# Design review: a minibinder for a Clp R domain-containing protein

Target, a Clp R domain-containing protein from the PVC group: MLGRFTERARKVIALTNEEVYRFNHSYIGTEHILLGLVKEGGGVAVKVLRNLRIDPEKVGTETEKLCQKEPEALPRTKRPYTPRAKKVIEFAVASARGLGHKYVGTEHLLLGLVQVDEGVAARVLARLGVTLDEVRKETLSLLGMDREGPEA

Starting design, a 94-residue minibinder: MTLMEVLDEQLAAEPDLSDEVKAVIRAYFEANAETYDAEEFRRDLEEFDAEAPADPDLRQILFVLFLQEHTDDFEFHIALLNAMSASSSAARSR

Here is the predicted structure of the unmutated complex.
Amino acid sequence: MLGRFTERARKVIALTNEEVYRFNHSYIGTEHILLGLVKEGGGVAVKVLRNLRIDPEKVGTETEKLCQKEPEALPRTKRPYTPRAKKVIEFAVASARGLGHKYVGTEHLLLGLVQVDEGVAARVLARLGVTLDEVRKETLSLLGMDREGPEA
Amino acid sequence: MTLMEVLDEQLAAEPDLSDEVKAVIRAYFEANAETYDAEEFRRDLEEFDAEAPADPDLRQILFVLFLQEHTDDFEFHIALLNAMSASSSAARSR
Repeated sequence: MLGRFTERARKVIALTNEEVYRFNHSYIGTEHILLGLVKEGGGVAVKVLRNLRIDPEKVGTETEKLCQKEPEALPRTKRPYTPRAKKVIEFAVASARGLGHKYVGTEHLLLGLVQVDEGVAARVLARLGVTLDEVRKETLSLLGMDREGPEA
Repeated sequence: MTLMEVLDEQLAAEPDLSDEVKAVIRAYFEANAETYDAEEFRRDLEEFDAEAPADPDLRQILFVLFLQEHTDDFEFHIALLNAMSASSSAARSR
């Protein structure tokens, strides 16, 4: 049972839950994962976005425009992941395995987000011109340089 | 069946969860048993098992997400993630 989430990816999940509470939502959606990802700020995913000339803060503000804070609600005991948000996690794990990685990092969460082509996060990413092909290519470039040392 | 009996049967079926992770889960539900209906929890677990993938790495992650989905306790959710990371000393930070 190796730590499948990197330290930064775990922080993304924790921040995702904080966003759900901030909006008083009764669910965990792709928008909350995307907000958690950009608010974590220090991992490969954000570096990919910056290298693609996508400002992570703009991703955050565009995502927040599509989120309505609910009125303070009665206590809730369950906050289900939406089907699309579950797919994000599944695609992230599949992407890590497809790359031969033993860990799920922020880059794999980003790959998961761009592979789910419906929902709030998909609308934001499409609006900002973020494509799966570009994210995949930039992720491979960054990971290859890290793996290959000085030449990379 | 009681909530704890339902939970203990499920944890016996989760060989890839470490003893530390299982202890965090048990401690939470022991302290909060009155918050959860045992039969509803059993049905939710049966639904999880019917849909869960055979891949043990993915199953483990989805089970933690299932627990996050079915509880409303941020400190418990963080404790779960920390316990999973304690079983790995080689997490990559990127």

The target site combined helices and loops. The helices supplied Arg10, Ile13, Ala14, Asn17, Glu18, Tyr21, Lys86, Ile89, Glu90, Val93, Arg97 and Leu143. The loops supplied Met1 to Phe5, Thr77 to Tyr81, His101 and Tyr103.

All structures and binding effects here were computed, not measured in a laboratory. Each round made substitutions in the best binder so far, called the reference. The starting design, which had no reliable pose on the target, was the first reference.

## Round 1: Asp72Glu and Arg92Ala

Incorporating Asp72Glu and Arg92Ala was predicted to leave affinity about the same. These loop substitutions lengthened an acidic side chain and removed a positive charge. The binder still had no dependable placement, so there were no contacts to interpret, and neither was kept.

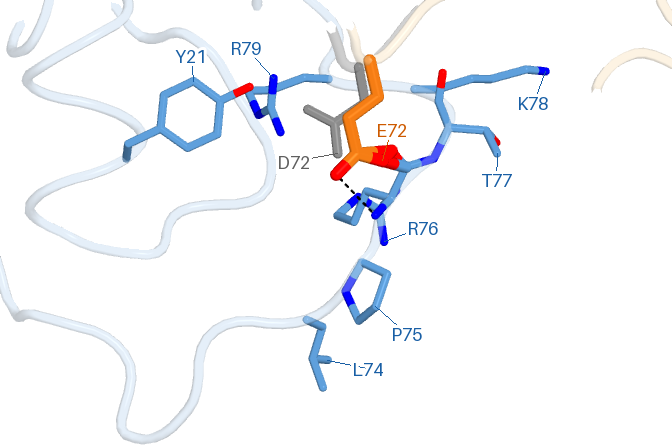
Asp72Glu near target Tyr21, Arg76 and Lys78, with the old side chain gray, the new one orange and target residues blue. Here and below, any dashes link polar atoms that lie close in one sampled model; the description keeps to bonds found in a majority of the models.

## Round 2: Leu58Ile and Phe74Tyr

The Leu58Ile, Phe74Tyr variant's predicted affinity was higher than the reference's. A defined pose emerged, with Ile58, in binder helix 4, resting against target Glu90 and Val93. Its branched hydrocarbon side chain plausibly suited the valine. Tyr74, in helix 5, made no consistent target contact, though its contribution could not be separated. Both were carried forward.

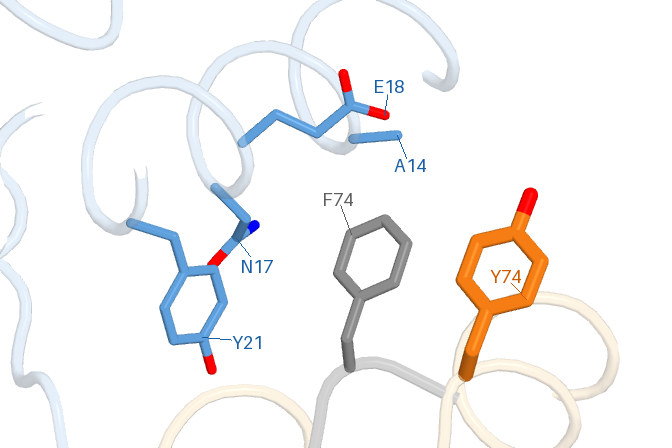
Phe74Tyr beside target Ala14, Asn17, Glu18 and Tyr21.

## Round 3: Ile61Gly and Asn82Arg

Ile61Gly with Asn82Arg greatly weakened predicted binding, and the pose became uncertain. Ile61, in helix 4, had packed against target Leu2 and Phe5, while Asn82, in helix 5, had grazed target Arg10. Glycine removed a hydrophobic side chain and tends to destabilize helices; arginine brought a positive charge near another. Either could have explained the loss, and the reference stood.

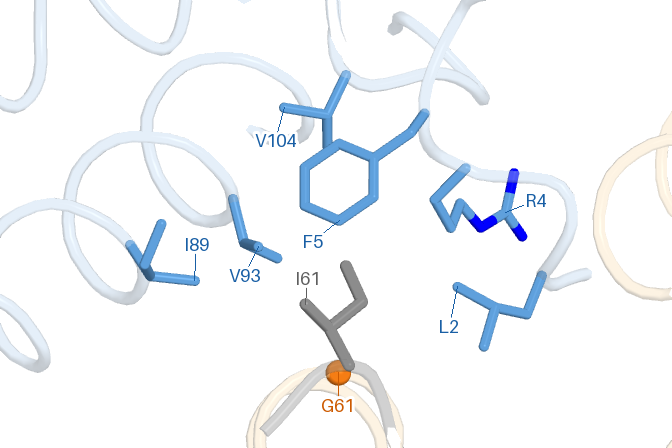
Ile61Gly laid onto the earlier pose, near target Leu2, Phe5, Ile89 and Val93.

## Round 4: Leu45Val, His70Tyr and Ser89Glu

The variant with Leu45Val, His70Tyr and Ser89Glu was modelled as a better binder than the reference. Only position 70, in helix 4, consistently touched the target. Tyrosine lay against target Lys78 as histidine had, perhaps giving the lysine's aliphatic stem a broader surface.

Elsewhere, binder Asp44 gained packing with target Lys78, while binder Glu40 lost its salt bridge to that lysine. Binder Asp72 and His77 also settled against target Tyr21 and Asn17, respectively. The benefit may thus have come from a wider adjustment of the fit. All three substitutions entered the reference.

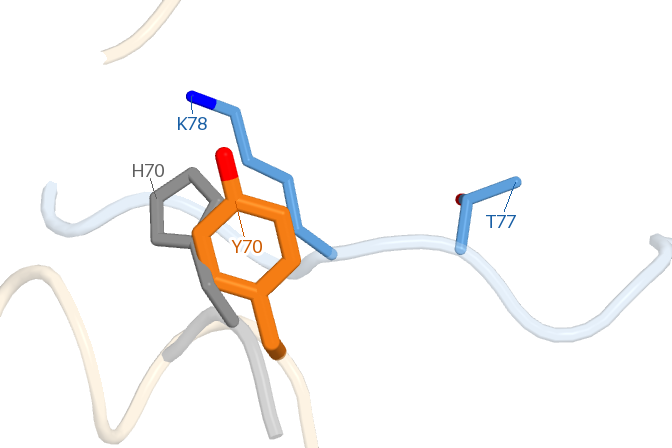
His70Tyr next to target Thr77 and Lys78.

## Round 5: Asp44Gln, Leu65Val and Glu89Ala

Under Asp44Gln, Leu65Val and Glu89Ala, computed affinity fell sharply, and no reliable pose remained. Asp44, in helix 3, had formed a salt bridge with target Lys78, which neutral glutamine could not reproduce. Leu65, in helix 4, had contacted target Tyr81 and Ile89, and the shorter valine may have underfilled that hydrophobic space. Binder Glu89 had made no lasting contact, so the other two substitutions were the likelier causes. None was kept.

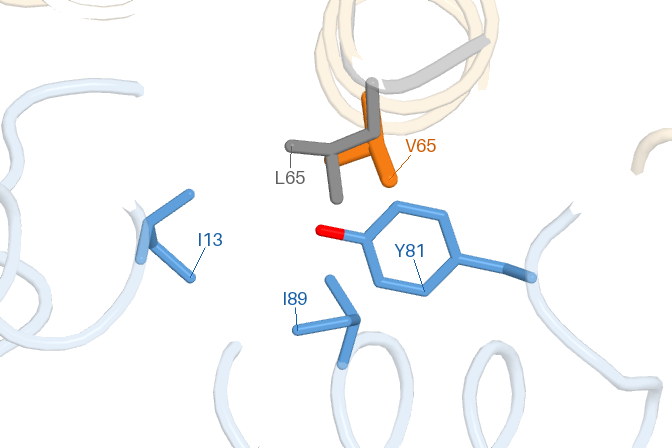
Leu65Val laid onto the earlier pose, facing target Ile13, Tyr81 and Ile89.

## Round 6: Asp57Tyr and Ser87Arg

The predicted binding outlook for Asp57Tyr with Ser87Arg was strongly negative. Asp57, in helix 4, had touched target Met1 and formed a salt bridge with target Arg97. Ser87, in a binder loop, had hydrogen-bonded to target Arg4. The variant could not be placed with confidence, possibly because it removed an acid from beside one arginine and put a positive charge beside the other. The reference was unchanged.

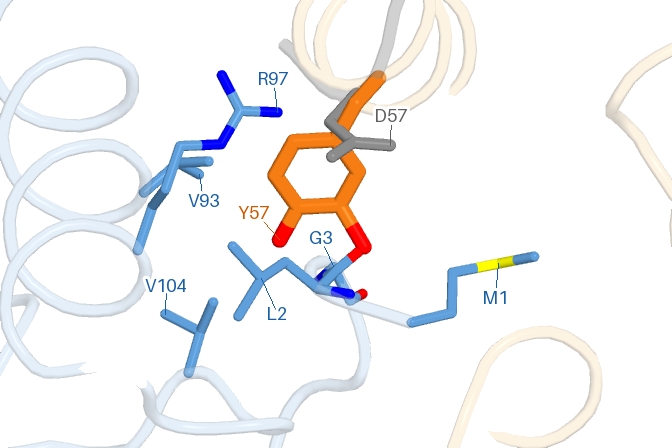
Asp57Tyr near target Met1, Leu2, Val93 and Arg97.

## Round 7: Asp57Glu and Asp72Pro

Incorporating Asp57Glu and Asp72Pro was predicted to boost affinity. Glu57 gave up the contact with target Met1 but, unlike tyrosine, preserved the salt bridge to target Arg97. Pro72 lost aspartate's backbone hydrogen bond to target Tyr21 while still packing against it. Proline often sits well on aromatic rings and may also have stiffened the loop before helix 5. Both were carried forward, with their separate effects unknown.

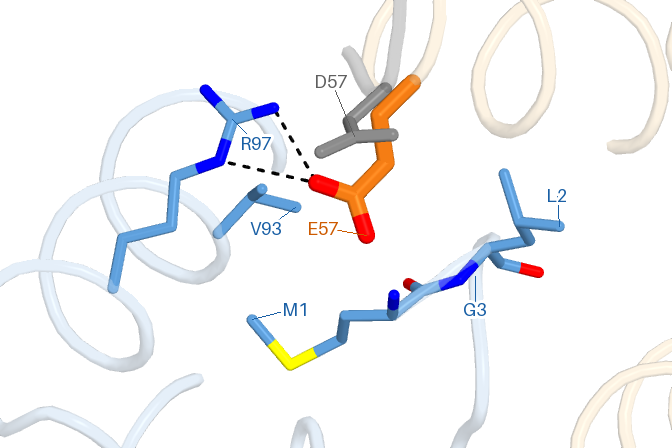
Asp57Glu near target Met1, Leu2 and Arg97.

## Round 8: Ile61Ala and Asn82Ser

The Ile61Ala, Asn82Ser variant's computed affinity was far lower than the reference's. Ala61 touched target Leu2 instead of Phe5, and Ser82 lost asparagine's hydrogen bond to target Arg10. Since alanine favors helices, missing bulk fitted both this round and round 3 better than glycine's flexibility alone. Position 82 had changed both times, however, and could equally have been responsible. Neither substitution was kept.

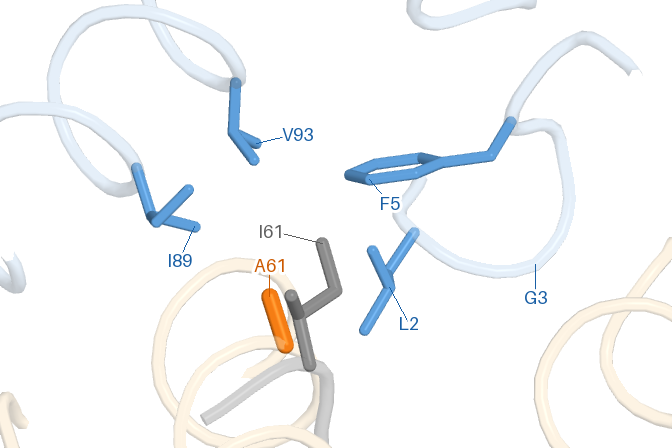
Ile61Ala among target Leu2, Phe5, Ile89 and Val93.

## Round 9: Thr35Lys and Asp55Glu

Thr35Lys with Asp55Glu severely weakened modelled binding and left the pose unresolved. Thr35, in helix 2, had only brushed target Thr77, while loop residue Asp55 had formed a salt bridge with target Arg97. Glutamate kept the charge, so the contacts offered no clear explanation. Its extra length may have disturbed the loop, or the new lysine may have been repelled by the basic stretch around target Thr77. The reference stood.

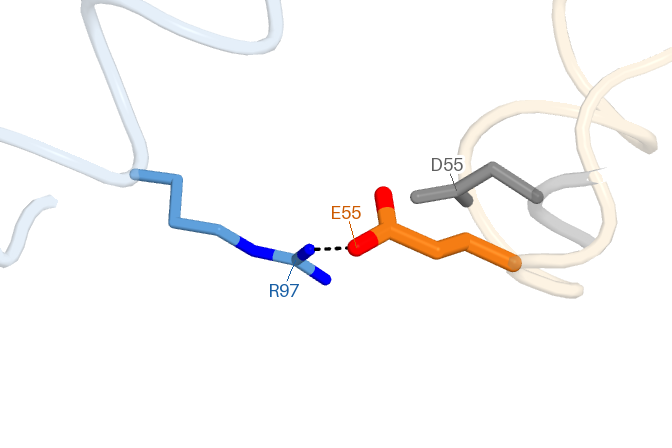
Asp55Glu beside target Arg97.

## Round 10: Leu62Met and Met84Tyr

The variant with Leu62Met and Met84Tyr was predicted to be a better binder than the reference. Position 62, in helix 4, kept its contact with target Ile89 and exchanged target Glu90 for Lys86, perhaps helped by methionine's flexibility. In helix 5, Met84 had only skimmed target Leu2 and Gly3, whereas Tyr84 packed against Gly3 and Phe5. A flat ring plausibly suited the exposed glycine backbone and nearby phenylalanine. The pair entered the reference together.

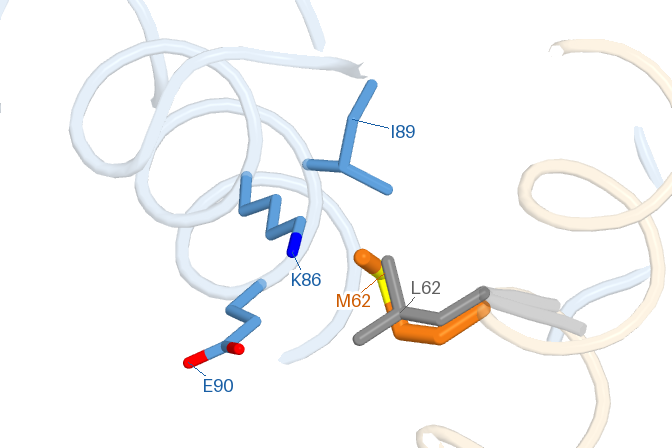
Leu62Met against target Lys86, Ile89 and Glu90.

## Round 11: Tyr70Ile, Tyr84Arg and Glu89Asp

Under Tyr70Ile, Tyr84Arg and Glu89Asp, predicted affinity dropped steeply. Ile70 still touched target Lys78, but Arg84 lost the packing on target Gly3 and Phe5. Binder position 89 remained without consistent contact.

The pose also shifted. Binder Ile61 left target Phe5, and binder Asp44 and Glu69 stopped packing against target Lys78. Binder Glu40 and Glu57 gained salt bridges to target Lys78 and Arg4, respectively, and binder Ile58 reached target Glu90. These gains apparently could not offset the lost packing, and the variant was dropped.

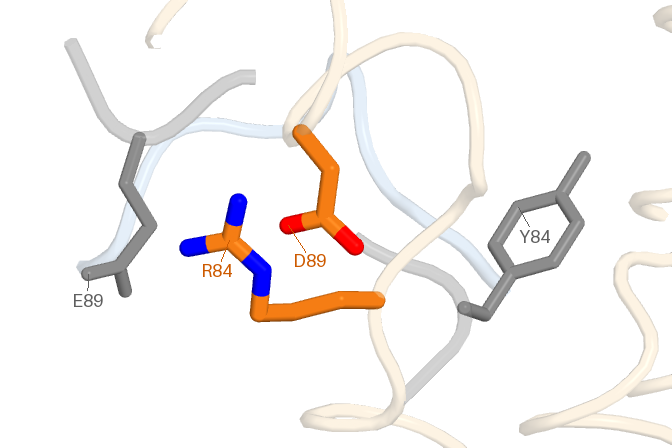
Tyr84Arg and Glu89Asp, with the old binder laid onto the new pose and no target residue close enough to draw.

## Round 12: Tyr74Phe and His77Thr

The computed binding outlook for Tyr74Phe with His77Thr was markedly negative. Both lay in helix 5. Tyr74 by now rested on target Ala14; phenylalanine kept that contact and added target Glu18. Thr77 touched target Ala14, whereas histidine had reached Asn17. Losing the Asn17 contact, or placing a ring without a hydroxyl beside an acid, may have been costly. The reference was retained.

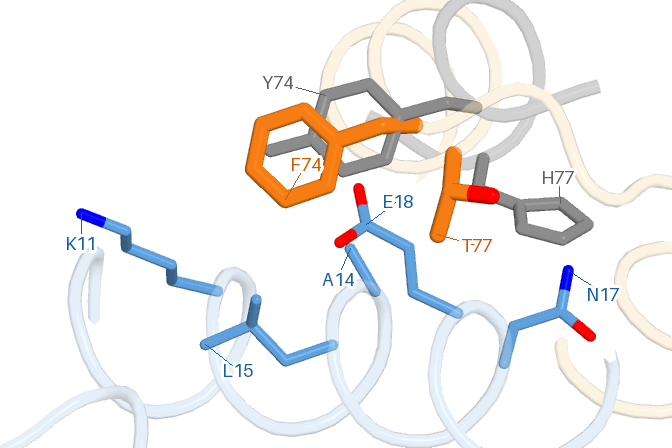
Tyr74Phe and His77Thr near target Ala14, Asn17 and Glu18.

## Round 13: Glu69Val and Tyr74Arg

Incorporating Glu69Val and Tyr74Arg was predicted to reduce affinity greatly. Glu69, in helix 4, had lain along target Lys78 to Tyr81. Valine kept the backbone-to-backbone hydrogen bond with target Arg79 and most of the packing, but lost the Lys78 contact and the hydrogen bond to the Tyr81 backbone. Arg74 traded packing on target Ala14 for a salt bridge with target Glu18.

Binder Leu65 and Ile78 also lost contact with target Tyr81 and Ala14, respectively, while binder Glu40 paired with target Lys78. Again, added salt bridges seemed a poor exchange for close fit. Neither substitution was kept.

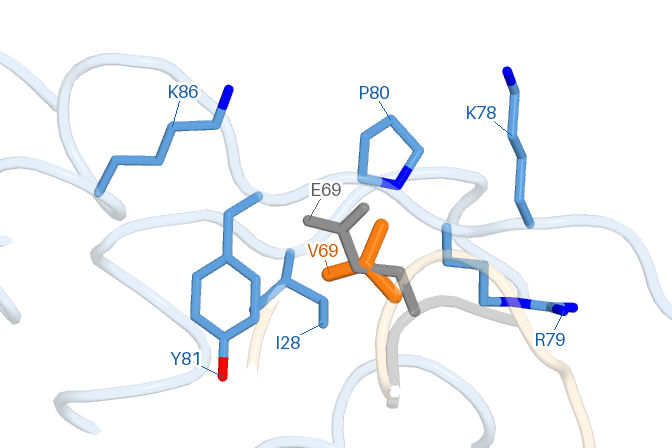
Glu69Val alongside target Lys78, Arg79, Pro80 and Tyr81.

## Round 14: Ile58Leu and Leu65Lys

The Ile58Leu, Leu65Lys variant's modelled affinity was far below the reference's, and its pose was undefined. Ile58 had packed against target Val93, and Leu65 against target Ile13, Tyr81 and Ile89. Burying a charge in that hydrophobic cluster was a plausible cause. Together with round 5, this suggested that position 65 needed both size and nonpolar character, although restoring Leu58 may also have hurt. The reference stood.

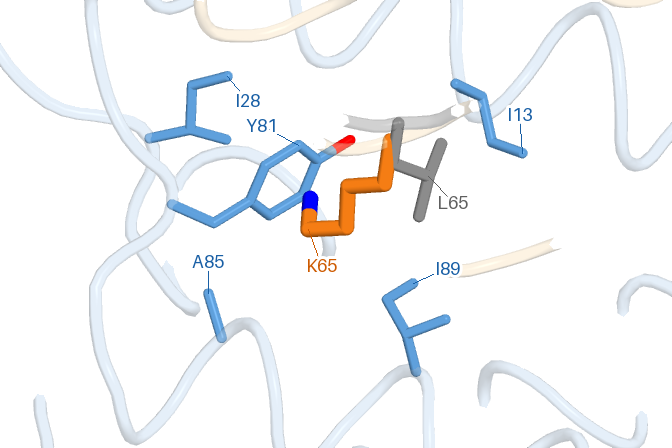
Leu65Lys laid onto the earlier pose, among target Ile13, Tyr81 and Ile89.

## Round 15: Asn82Asp and Ser85Asn

Asn82Asp with Ser85Asn substantially weakened predicted binding. In helix 5, Asp82 turned the hydrogen bond with target Arg10 into a salt bridge. Asn85 kept serine's hydrogen bond to the target Phe5 backbone but packed against target Arg4 instead of Arg10. Binder Ile78 lost contact with target Ala14. The larger residue at 85 may have nudged the helix out of place, though the contacts did not settle the cause. Neither substitution was kept.

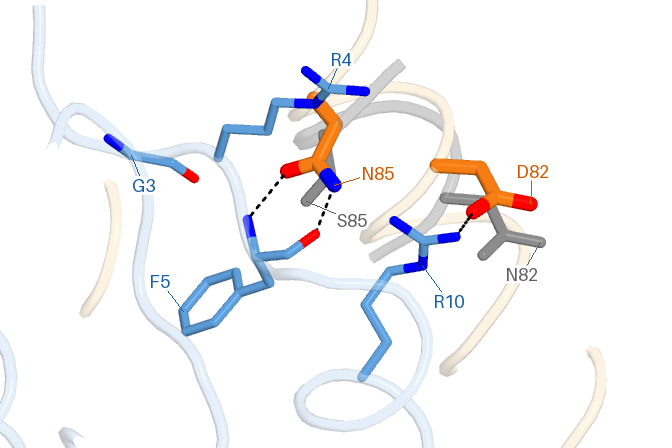
Ser85Asn and Asn82Asp near target Arg4, Phe5 and Arg10.

## The final design

The best design came from round 10. It carried Leu45Val, Asp57Glu, Leu58Ile, Leu62Met, His70Tyr, Asp72Pro, Phe74Tyr, Met84Tyr and Ser89Glu. It was predicted to bind far better than the starting design, with a confidently modelled interface.

Final sequence: MTLMEVLDEQLAAEPDLSDEVKAVIRAYFEANAETYDAEEFRRDVEEFDAEAPADPEIRQIMFVLFLQEYTPDYEFHIALLNAYSASSEAARSR

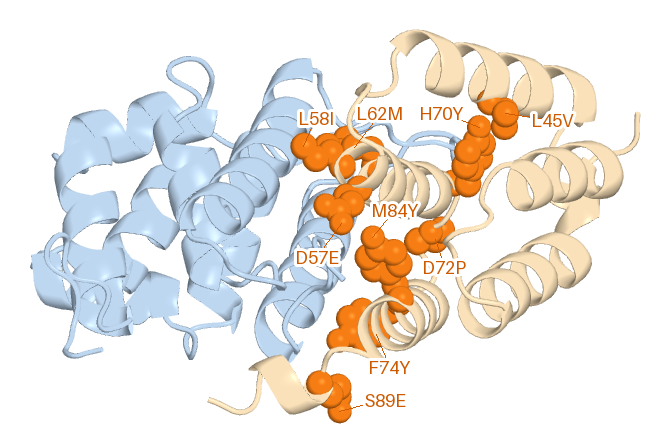
The whole final complex, with the target pale blue, the binder pale orange and side chains that differ from the start as orange spheres.

## What this target wants from a binder

No substitution was tested alone, so these preferences are inferences. The predictions favored a hydrophobic center built from binder helices 4 and 5. On helix 4, Ile58, Ile61, Met62 and Leu65 covered target Phe5, Ile13, Tyr81, Ile89 and Val93. On helix 5, Ile78, Leu81 and Tyr84 packed against target Ala14, Ile13 and Phe5, respectively.

Around that center, the predictions favored acids at binder positions 55 and 57 for target Arg97, and at 44 for target Lys78. Binder Glu69 offered a hydrogen bond to the target Tyr81 backbone. Small polar side chains suited the target's N-terminal region, with binder Asn82 bonding to Arg10, Ser85 to the Phe5 backbone and Ser87 to Arg4. Rings suited the other edge, where binder Tyr70, Pro72, Tyr74 and His77 met target Lys78, Tyr21, Ala14 and Asn17, respectively.

The predictions argued against shrinking binder positions 61 or 65, putting a charge at 65 or 84, removing the acids, or adding positive charges near the target's arginines. They also argued against trading close packing for salt bridges, since several variants gained one and were still predicted to bind far worse.